The target is an RNA recognition motif-containing protein from Chitinophaga, possibly a single domain of it.

Target sequence: MKIYVGNLHDKASEKELYNLFATFGMVLLIEIFTSGNGKSSGYGYVYMKDSNDGKSAITKLNNLNFMNQFLNIYEIE

Starting nanobody binder, numbered sequentially along the chain: QVQLVESGGGLVQAGGSLRLSCTASGRTSIISGIAWFRQAPGKEREFLATVELATDETYYMDSVKGRFTISRDKGKNTVYLQMDSLKPEDTAVYYCTAINRPGDYEKYWGQGTQVTVSS

A model of the two together, with the target as the first chain:
Amino acid sequence: MKIYVGNLHDKASEKELYNLFATFGMVLLIEIFTSGNGKSSGYGYVYMKDSNDGKSAITKLNNLNFMNQFLNIYEIE
Amino acid sequence: QVQLVESGGGLVQAGGSLRLSCTASGRTSIISGIAWFRQAPGKEREFLATVELATDETYYMDSVKGRFTISRDKGKNTVYLQMDSLKPEDTAVYYCTAINRPGDYEKYWGQGTQVTVSS
């Protein structure tokens, strides 16, 4: 299951995003795309092994306040 | 640390095949997975497939499922990507990545190998 994570703080790390999602199930990998300059929000992809675990993660983590920004999380095909 | 070396890239005609290799060295005991990515000029890097080293389970993105196959030589710390039915749109630099998932999630990257598919 491929998950989009938007409105990431520019300093967000793959480790932190992994720790958020790993409590819901097995995470295969994470990618983050940020400028690193603090001027704009980044985004990322989370790939989870089990679709039901991914759906649970989306439900719990969407709109979470993470580093003073509310996460925008949804499934992508 | 972990070092990765990709090899096996080159020029091939559409419909042809190539086998890429990814050899890991260094602290390889910390690696839980190997993933393949590619990046064409001007495009976002694309995740293709991964293998879980403890179980040999493989996961493929739909764009390559049925055409690309991961295999391993466990004695050599080498993972292969067999690429069949190649298309011009498969032209990219191909990267392998070693992943340490538990605890301190980290990825280690190779330098990449060029694959060019001519029409």

All structures and binding effects here are computed estimates that only experiments could confirm.

## Round 1: R101S, D104N, Y105N

With R101S, D104N and Y105N in CDR3, the binder ranked far lower than the starting design, which remained the parent sequence. Binder Arg101 had rested against target Tyr18 and Leu28 and hydrogen-bonded to the Val27 and Leu28 backbone, while binder Asp104 touched target Lys15. Binder Tyr105 had contacted target Glu14, Lys15, Tyr18, Leu29 and Ile30, hydrogen-bonding to the Ile30 backbone. The variant could not be placed reliably, plausibly because serine and asparagine cover much less surface than arginine and tyrosine.

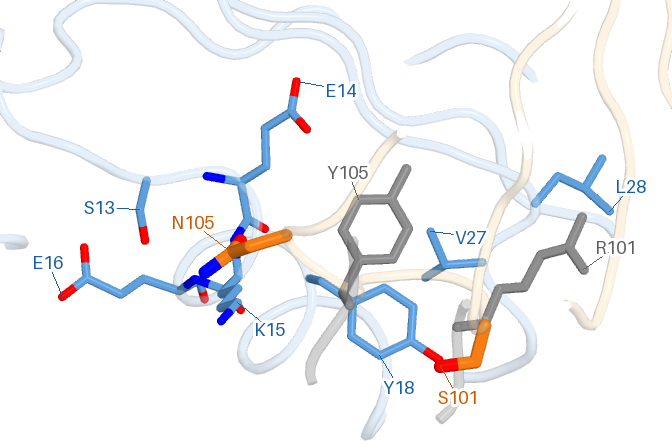
Y105N and R101S overlaid on the parent pose near target Glu14, Lys15, Tyr18 and Leu28, with old side chains gray, new ones orange and target residues blue. In every panel, a dashed line is a polar contact in that particular model; the text goes by what most predictions agree on, which may be fewer bonds.

## Round 2: I99V, Y105I, K107Q

The CDR3 substitutions I99V, Y105I and K107Q were computed to be highly unfavorable and were dropped. In the parent, binder Ile99 lay against target Leu29, and binder Lys107 made a salt bridge with target Glu14 and a hydrogen bond to the Ile30 backbone. No dependable pose emerged. Valine is shorter, glutamine is uncharged and isoleucine lacks tyrosine's ring, so each could have contributed.

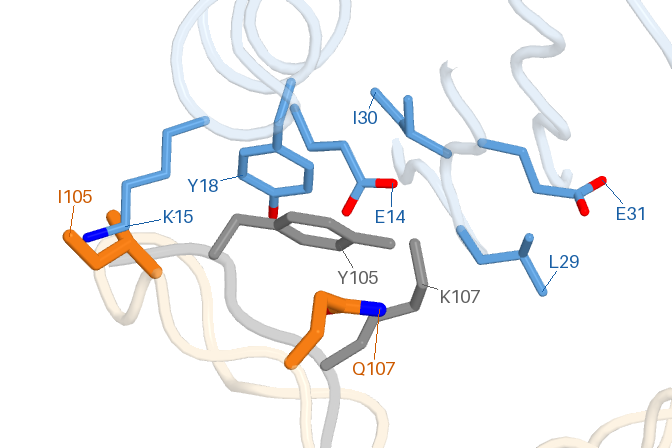
Y105I and K107Q overlaid on the parent pose near target Glu14, Tyr18, Leu29 and Ile30.

## Round 3: A35V, D104H, Y105N

Combining A35V in CDR1 with D104H and Y105N was predicted to destabilize the complex greatly, leaving the parent sequence in place. Binder Ala35 had only grazed target Leu29, and the new contacts were too uncertain to read. Y105N was shared with round 1, making the lost ring a suspect, though both rounds also removed the binder's negative charge beside target Lys15.

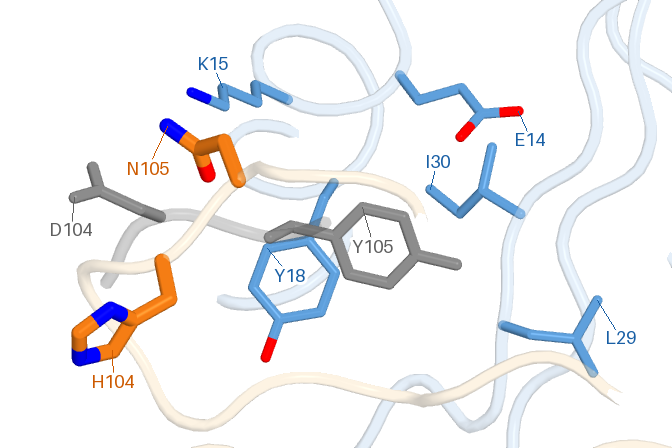
Y105N and D104H overlaid on the parent pose near target Glu14, Lys15 and Tyr18.

## Round 4: P102M, G103N, K107H

The variant with P102M, G103N and K107H in CDR3 ranked lower and was not kept. Binder positions 102 and 103 had no lasting target contact before or after. Binder His107 only brushed target Glu14, Leu29 and Ile30, without lysine's salt bridge or hydrogen bond, and binder Tyr105 lost contact with target Lys15. A shorter, mostly neutral histidine probably suited Glu14 poorly, though replacing proline and glycine could also have altered the loop.

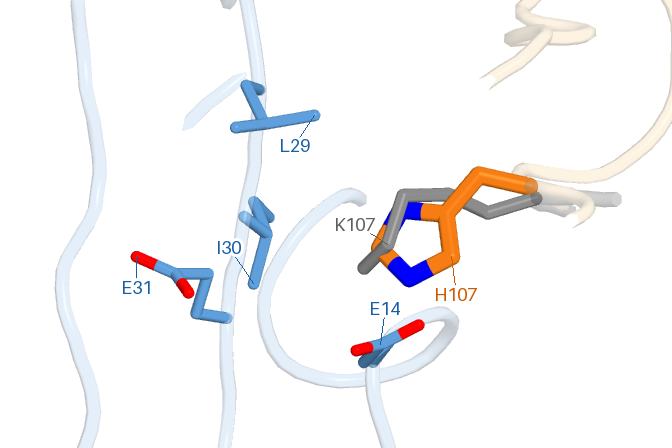
K107H beside target Glu14, Leu29, Ile30 and Glu31.

## Round 5: P102V, D104E, Y105A

P102V, D104E and Y105A gave what was expected to be a weaker binder, so the parent sequence stood. Its binding position was unresolved. Glutamate preserved the charge that had faced target Lys15, and binder Pro102 had made no regular contact. The likeliest cost was therefore alanine, which cannot span the target's helix and strand as binder Tyr105 did.

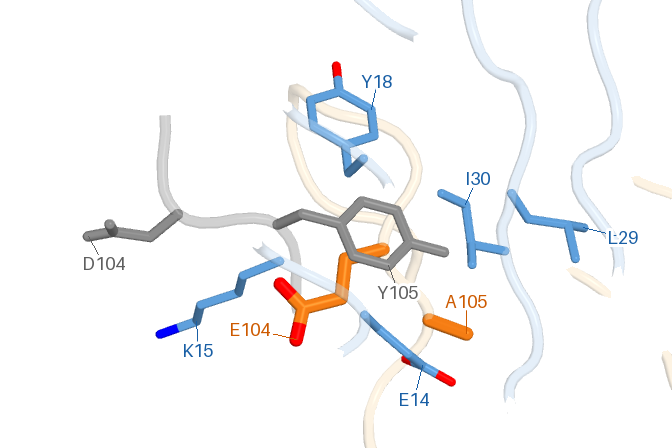
Y105A and D104E overlaid on the parent pose near target Lys15, Tyr18 and Ile30.

## Round 6: Y59N, R101L, Y105P

Y59N in CDR2, together with R101L and Y105P, ranked far lower and was discarded. Binder Tyr59 had leaned on target Leu28 and Lys49 and hydrogen-bonded to the latter. The variant had no trustworthy pose. It removed both tyrosine rings and arginine's polar tip, and proline also restricts the backbone and lacks an amide hydrogen to donate.

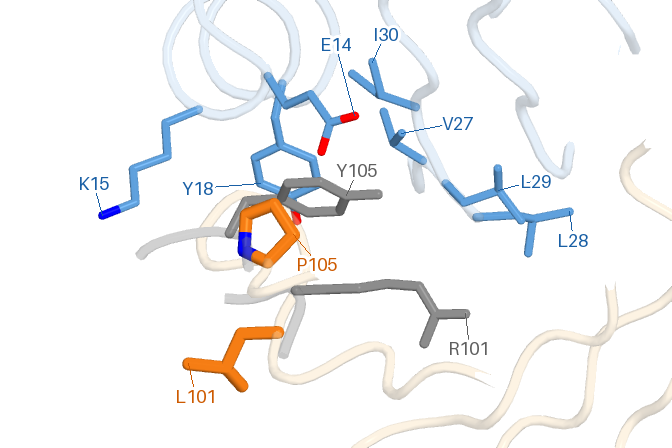
Y105P and R101L overlaid on the parent pose near target Tyr18, Leu28 and Ile30.

## Round 7: L53I, E106Y

L53I in CDR2 and E106Y in CDR3 were predicted to stabilize the complex, and this variant became the parent sequence. Neither position touched the target consistently, before or after. The only new interaction put binder Asp62 near target Glu77, a pairing of like charges that should not help. The contacts did not explain the gain.

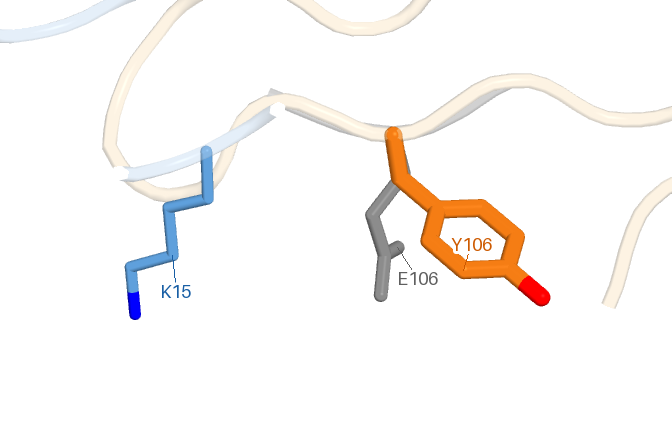
E106Y with target Lys15 nearby.

## Round 8: S32D, R101Y, P102T

A variant carrying S32D in CDR1 with R101Y and P102T ranked lower than the new parent sequence and was set aside. Binder Tyr101 kept arginine's contacts with target Tyr18 and Leu28, including the Leu28 backbone hydrogen bond, and added Met26, but lost the bond to Val27. Binder Lys107 gained contact with target Leu29 as binder Tyr105 lost it, and binder Glu44 left target Phe33. Positions 32 and 102 stayed off the interface. A rigid ring may have only partly replaced arginine's flexible reach.

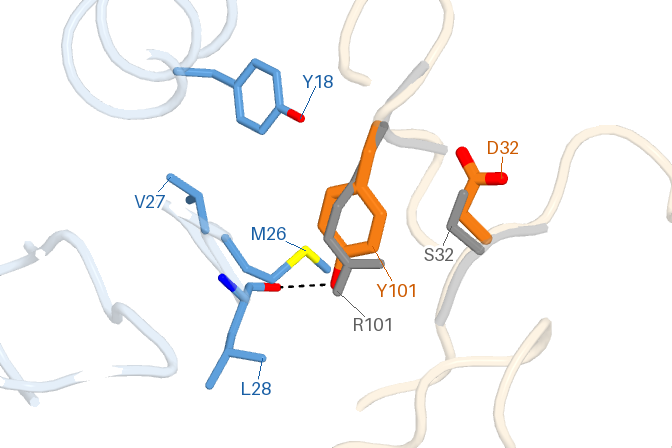
R101Y and S32D, with target Tyr18, Met26, Val27 and Leu28.

## Round 9: I34V, D56G, P102R

I34V, D56G and P102R, one in each CDR, were computed to be favorable and were carried into the parent sequence. None of these positions had a persistent target contact in either design. Binder Asp62 was no longer close to target Glu77, which may have eased repulsion, although binder Tyr105 also lost contact with target Lys15. The gain could not be assigned to any one substitution.

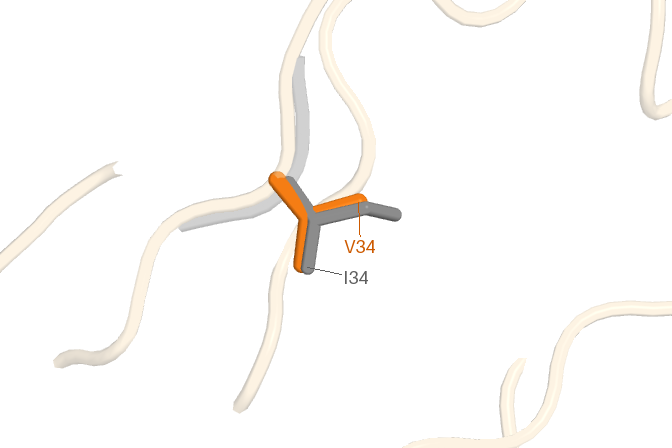
I34V, with no target residue close enough to be drawn.

## Round 10: R101V, D104Q, Y105H

With R101V, D104Q and Y105H, the nanobody was expected to be a much weaker binder and was not retained. Binder Val101 lost target Tyr18 and the Leu28 backbone. Binder Gln104 touched target Glu14, giving up the salt bridge that this parent's Asp104 made with Lys15, and binder His105 kept only target Leu29.

Binder Arg102 now met target Tyr18, and binder Gly103 formed a backbone hydrogen bond with target Ile30. The loop seemed to have shifted without recovering what it lost, and framework Glu44 also gave up interactions with target Phe33, Tyr43 and Tyr45.

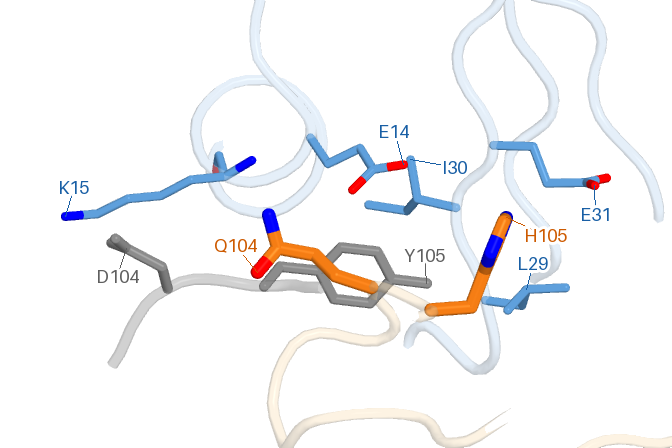
Y105H and D104Q near target Glu14, Lys15, Leu29 and Ile30, with the parent overlaid on the new pose.

## Round 11: E57M, Y59R, I99F

E57M and Y59R in CDR2, along with I99F, ranked far lower, and the parent sequence was unchanged. Binder Glu57 had formed a salt bridge with target Lys49, which binder Tyr59 also touched. No reliable pose was found. Removing the acid while adding arginine would be expected to repel Lys49, and phenylalanine may have crowded target Leu29.

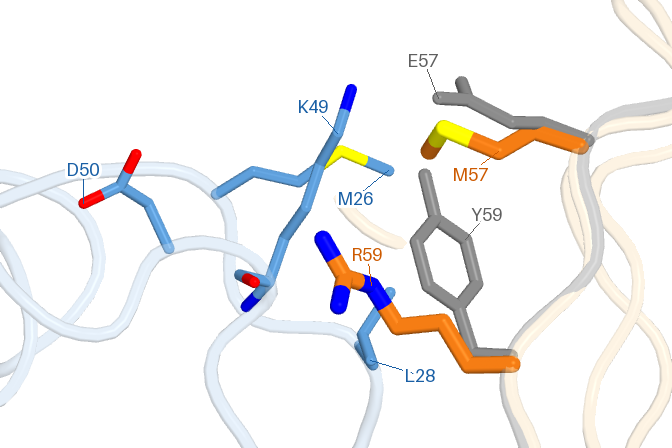
Y59R and E57M overlaid on the parent pose near target Leu28 and Lys49.

## Round 12: A35Y, Y59L, Y105D

A large destabilization of the complex was predicted for A35Y, Y59L and Y105D, which were not adopted. The pose was uncertain, but the parent's contacts suggested reasons. Aspartate would put a negative charge near target Glu14, leucine would replace the ring on target Leu28 and Lys49, and tyrosine would add bulk beside target Leu29.

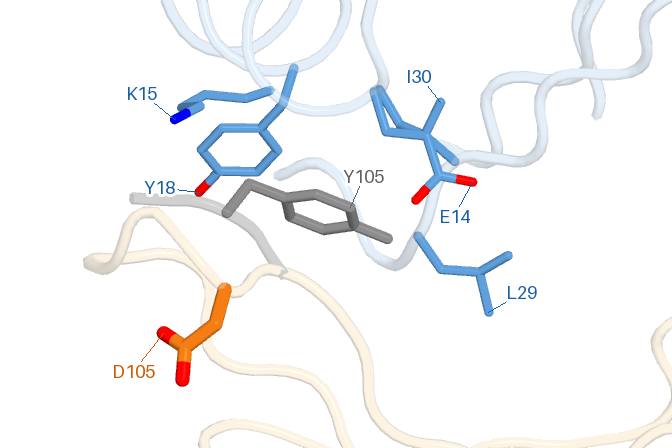
Y105D overlaid on the parent pose near target Glu14, Tyr18 and Ile30.

## Round 13: Y59R, I99F, D104Y

The set Y59R, I99F and D104Y was computed to be strongly unfavorable and was left behind. Its placement on the target was again doubtful. Unlike round 11, it retained binder Glu57, so keeping that acid was not enough to offset these substitutions. Tyrosine at binder position 104 also could not form the salt bridge with target Lys15.

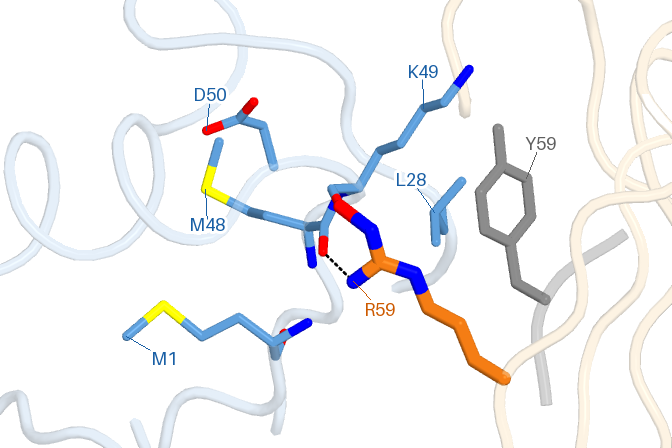
Y59R near target Leu28, Lys49 and Asp50.

## Round 14: T50Y, R101M, K107H

T50Y in CDR2 with R101M and K107H ranked far below the parent sequence, which was kept. Binder Tyr50 touched target Leu28, as threonine had. Binder Met101 retained target Tyr18 but lost the Leu28 backbone hydrogen bond, while binder His107 kept the bond to target Ile30 but lost the Glu14 salt bridge. Binder Glu44 also lost packing with target Phe33 and Tyr45, and binder Glu52 with target Met26. Nonpolar contact alone seemed insufficient at position 101.

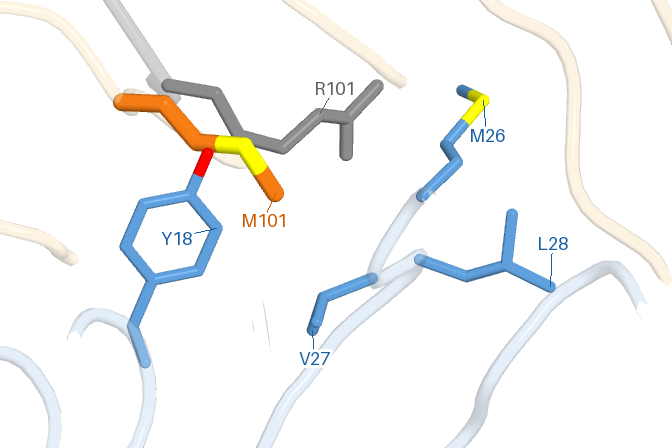
R101M beside target Tyr18, Met26, Val27 and Leu28.

## Round 15: E57D, Y59K, D104S

Much weaker binding was expected from E57D, Y59K and D104S, so none went forward. The variant did not settle into a credible pose. Aspartate might have been too short to reach target Lys49, lysine would bring a like charge toward it, and serine would remove the charged partner of target Lys15.

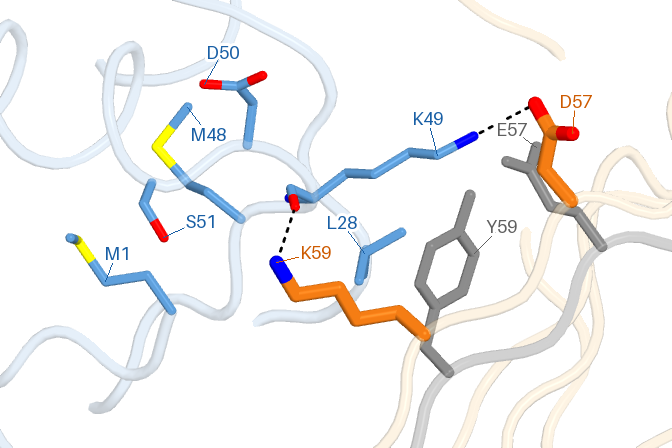
Y59K and E57D near target Leu28, Lys49 and Asp50.

## Round 16: Y59F, R101H, Y105K

Y59F, R101H and Y105K were predicted to destabilize the complex severely and were rejected. No new contacts could be established. Phenylalanine preserved the ring that had covered target Leu28, so the more drastic CDR3 changes were likelier causes. Histidine lacks arginine's reach, and lysine offers no flat face for target Tyr18 and Leu29.

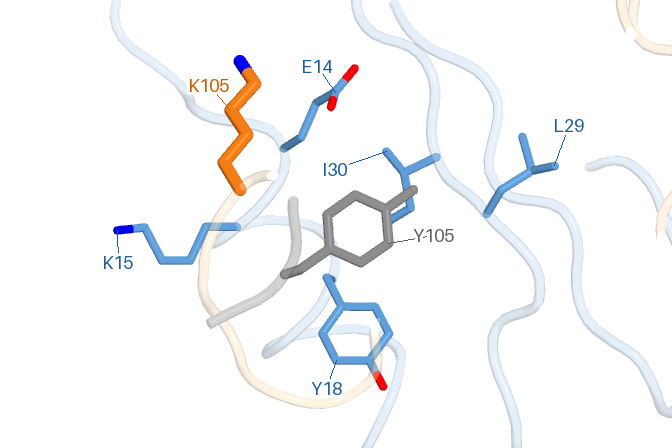
Y105K overlaid on the parent pose near target Glu14, Lys15, Tyr18 and Leu29.

## Round 17: E52M, Y59F, Y105M

Introducing E52M in CDR2 with Y59F and Y105M was computed to be very unfavorable, and the parent sequence carried on. Binder Glu52 had rested on target Met26, but the variant's pose was indeterminate. A flexible hydrophobic chain may not have matched binder Tyr105's shape. Because Y59F recurred from round 16, a role for the Tyr59 hydroxyl could not be excluded either.

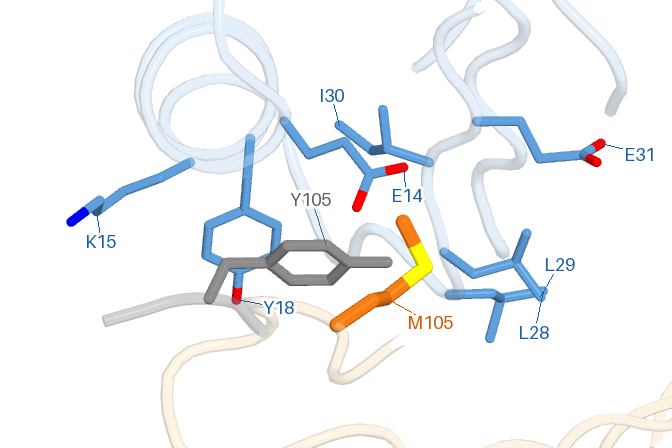
Y105M overlaid on the parent pose near target Glu14, Tyr18, Leu29 and Ile30.

## Round 18: S32D, G33A, N100K

S32D and G33A in CDR1, with N100K in CDR3, ranked higher and were adopted. None of these positions engaged the target consistently, before or after, and binder Glu52 lost its contact with target Met26. The contacts offered no explanation, although altered loop shape was a possibility. S32D had also appeared in the lower-ranked round 8, so its own effect remained unknown.

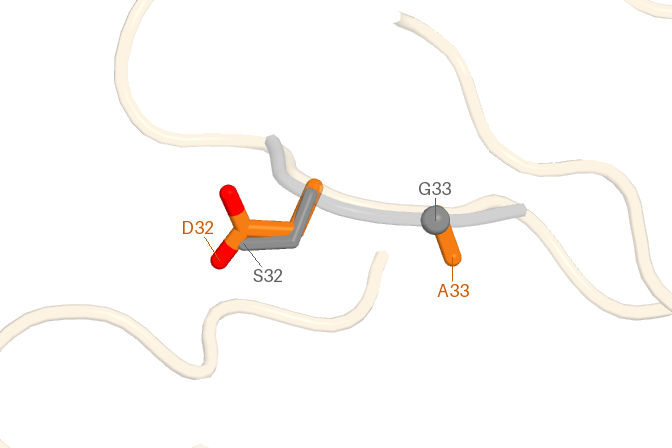
S32D and G33A, with no target residue close enough to be drawn.

## What the predictions favor

The round 18 design was the best overall and ranked far higher than the start, with a moderately confident predicted interface. It carried S32D, G33A, I34V, L53I, D56G, N100K, P102R and E106Y.

Final sequence: QVQLVESGGGLVQAGGSLRLSCTASGRTSIIDAVAWFRQAPGKEREFLATVEIATGETYYMDSVKGRFTISRDKGKNTVYLQMDSLKPEDTAVYYCTAIKRRGDYYKYWGQGTQVTVSS

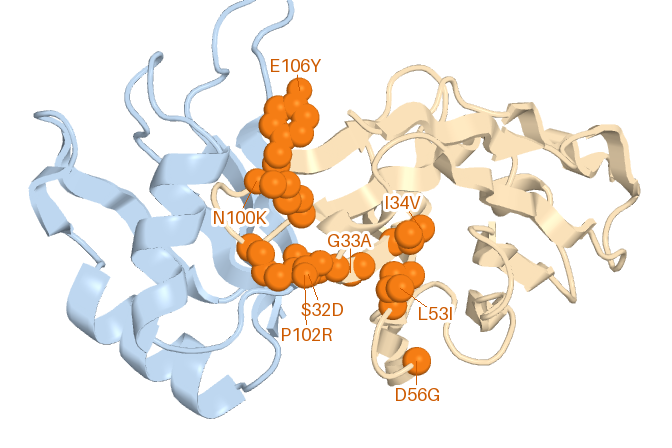
The whole final complex, with the target pale blue, the binder pale orange and side chains that differ from the start as orange spheres.

Every gain came from loop positions without lasting target contacts, and every variant that replaced a contacting residue ranked lower. Substitutions always came in groups, so the preferences at individual positions are inferences.

In CDR3, the predictions favored tyrosine at 105, spanning target Glu14, Lys15, Tyr18, Leu29 and Ile30. Position 101 suited arginine, long enough to lie against target Tyr18 and hydrogen-bond to the Val27 and Leu28 backbone. Binder Asp104 and Lys107 supplied opposite charges for target Lys15 and Glu14, respectively, and binder Ile99 gave target Leu29 an aliphatic partner. In CDR2, the favored pair was Glu57 for target Lys49 and Tyr59 for target Leu28.

The framework contacts were never substituted. Binder Phe37, Phe47 and Met61 together covered target Leu29, Glu31 and Tyr47, while binder Glu44 lay against target Phe33 and hydrogen-bonded to Tyr43 and Tyr45. Binder Asp62 was again near target Glu77 in the final model, a possible repulsion that remained untested.

The predictions argued against replacing the binder's tyrosines at 59 and 105, removing arginine's hydrogen-bonding reach at 101, breaking the salt bridges, or putting positive charge near target Lys49. They favored preserving those residues and varying the loop positions around them.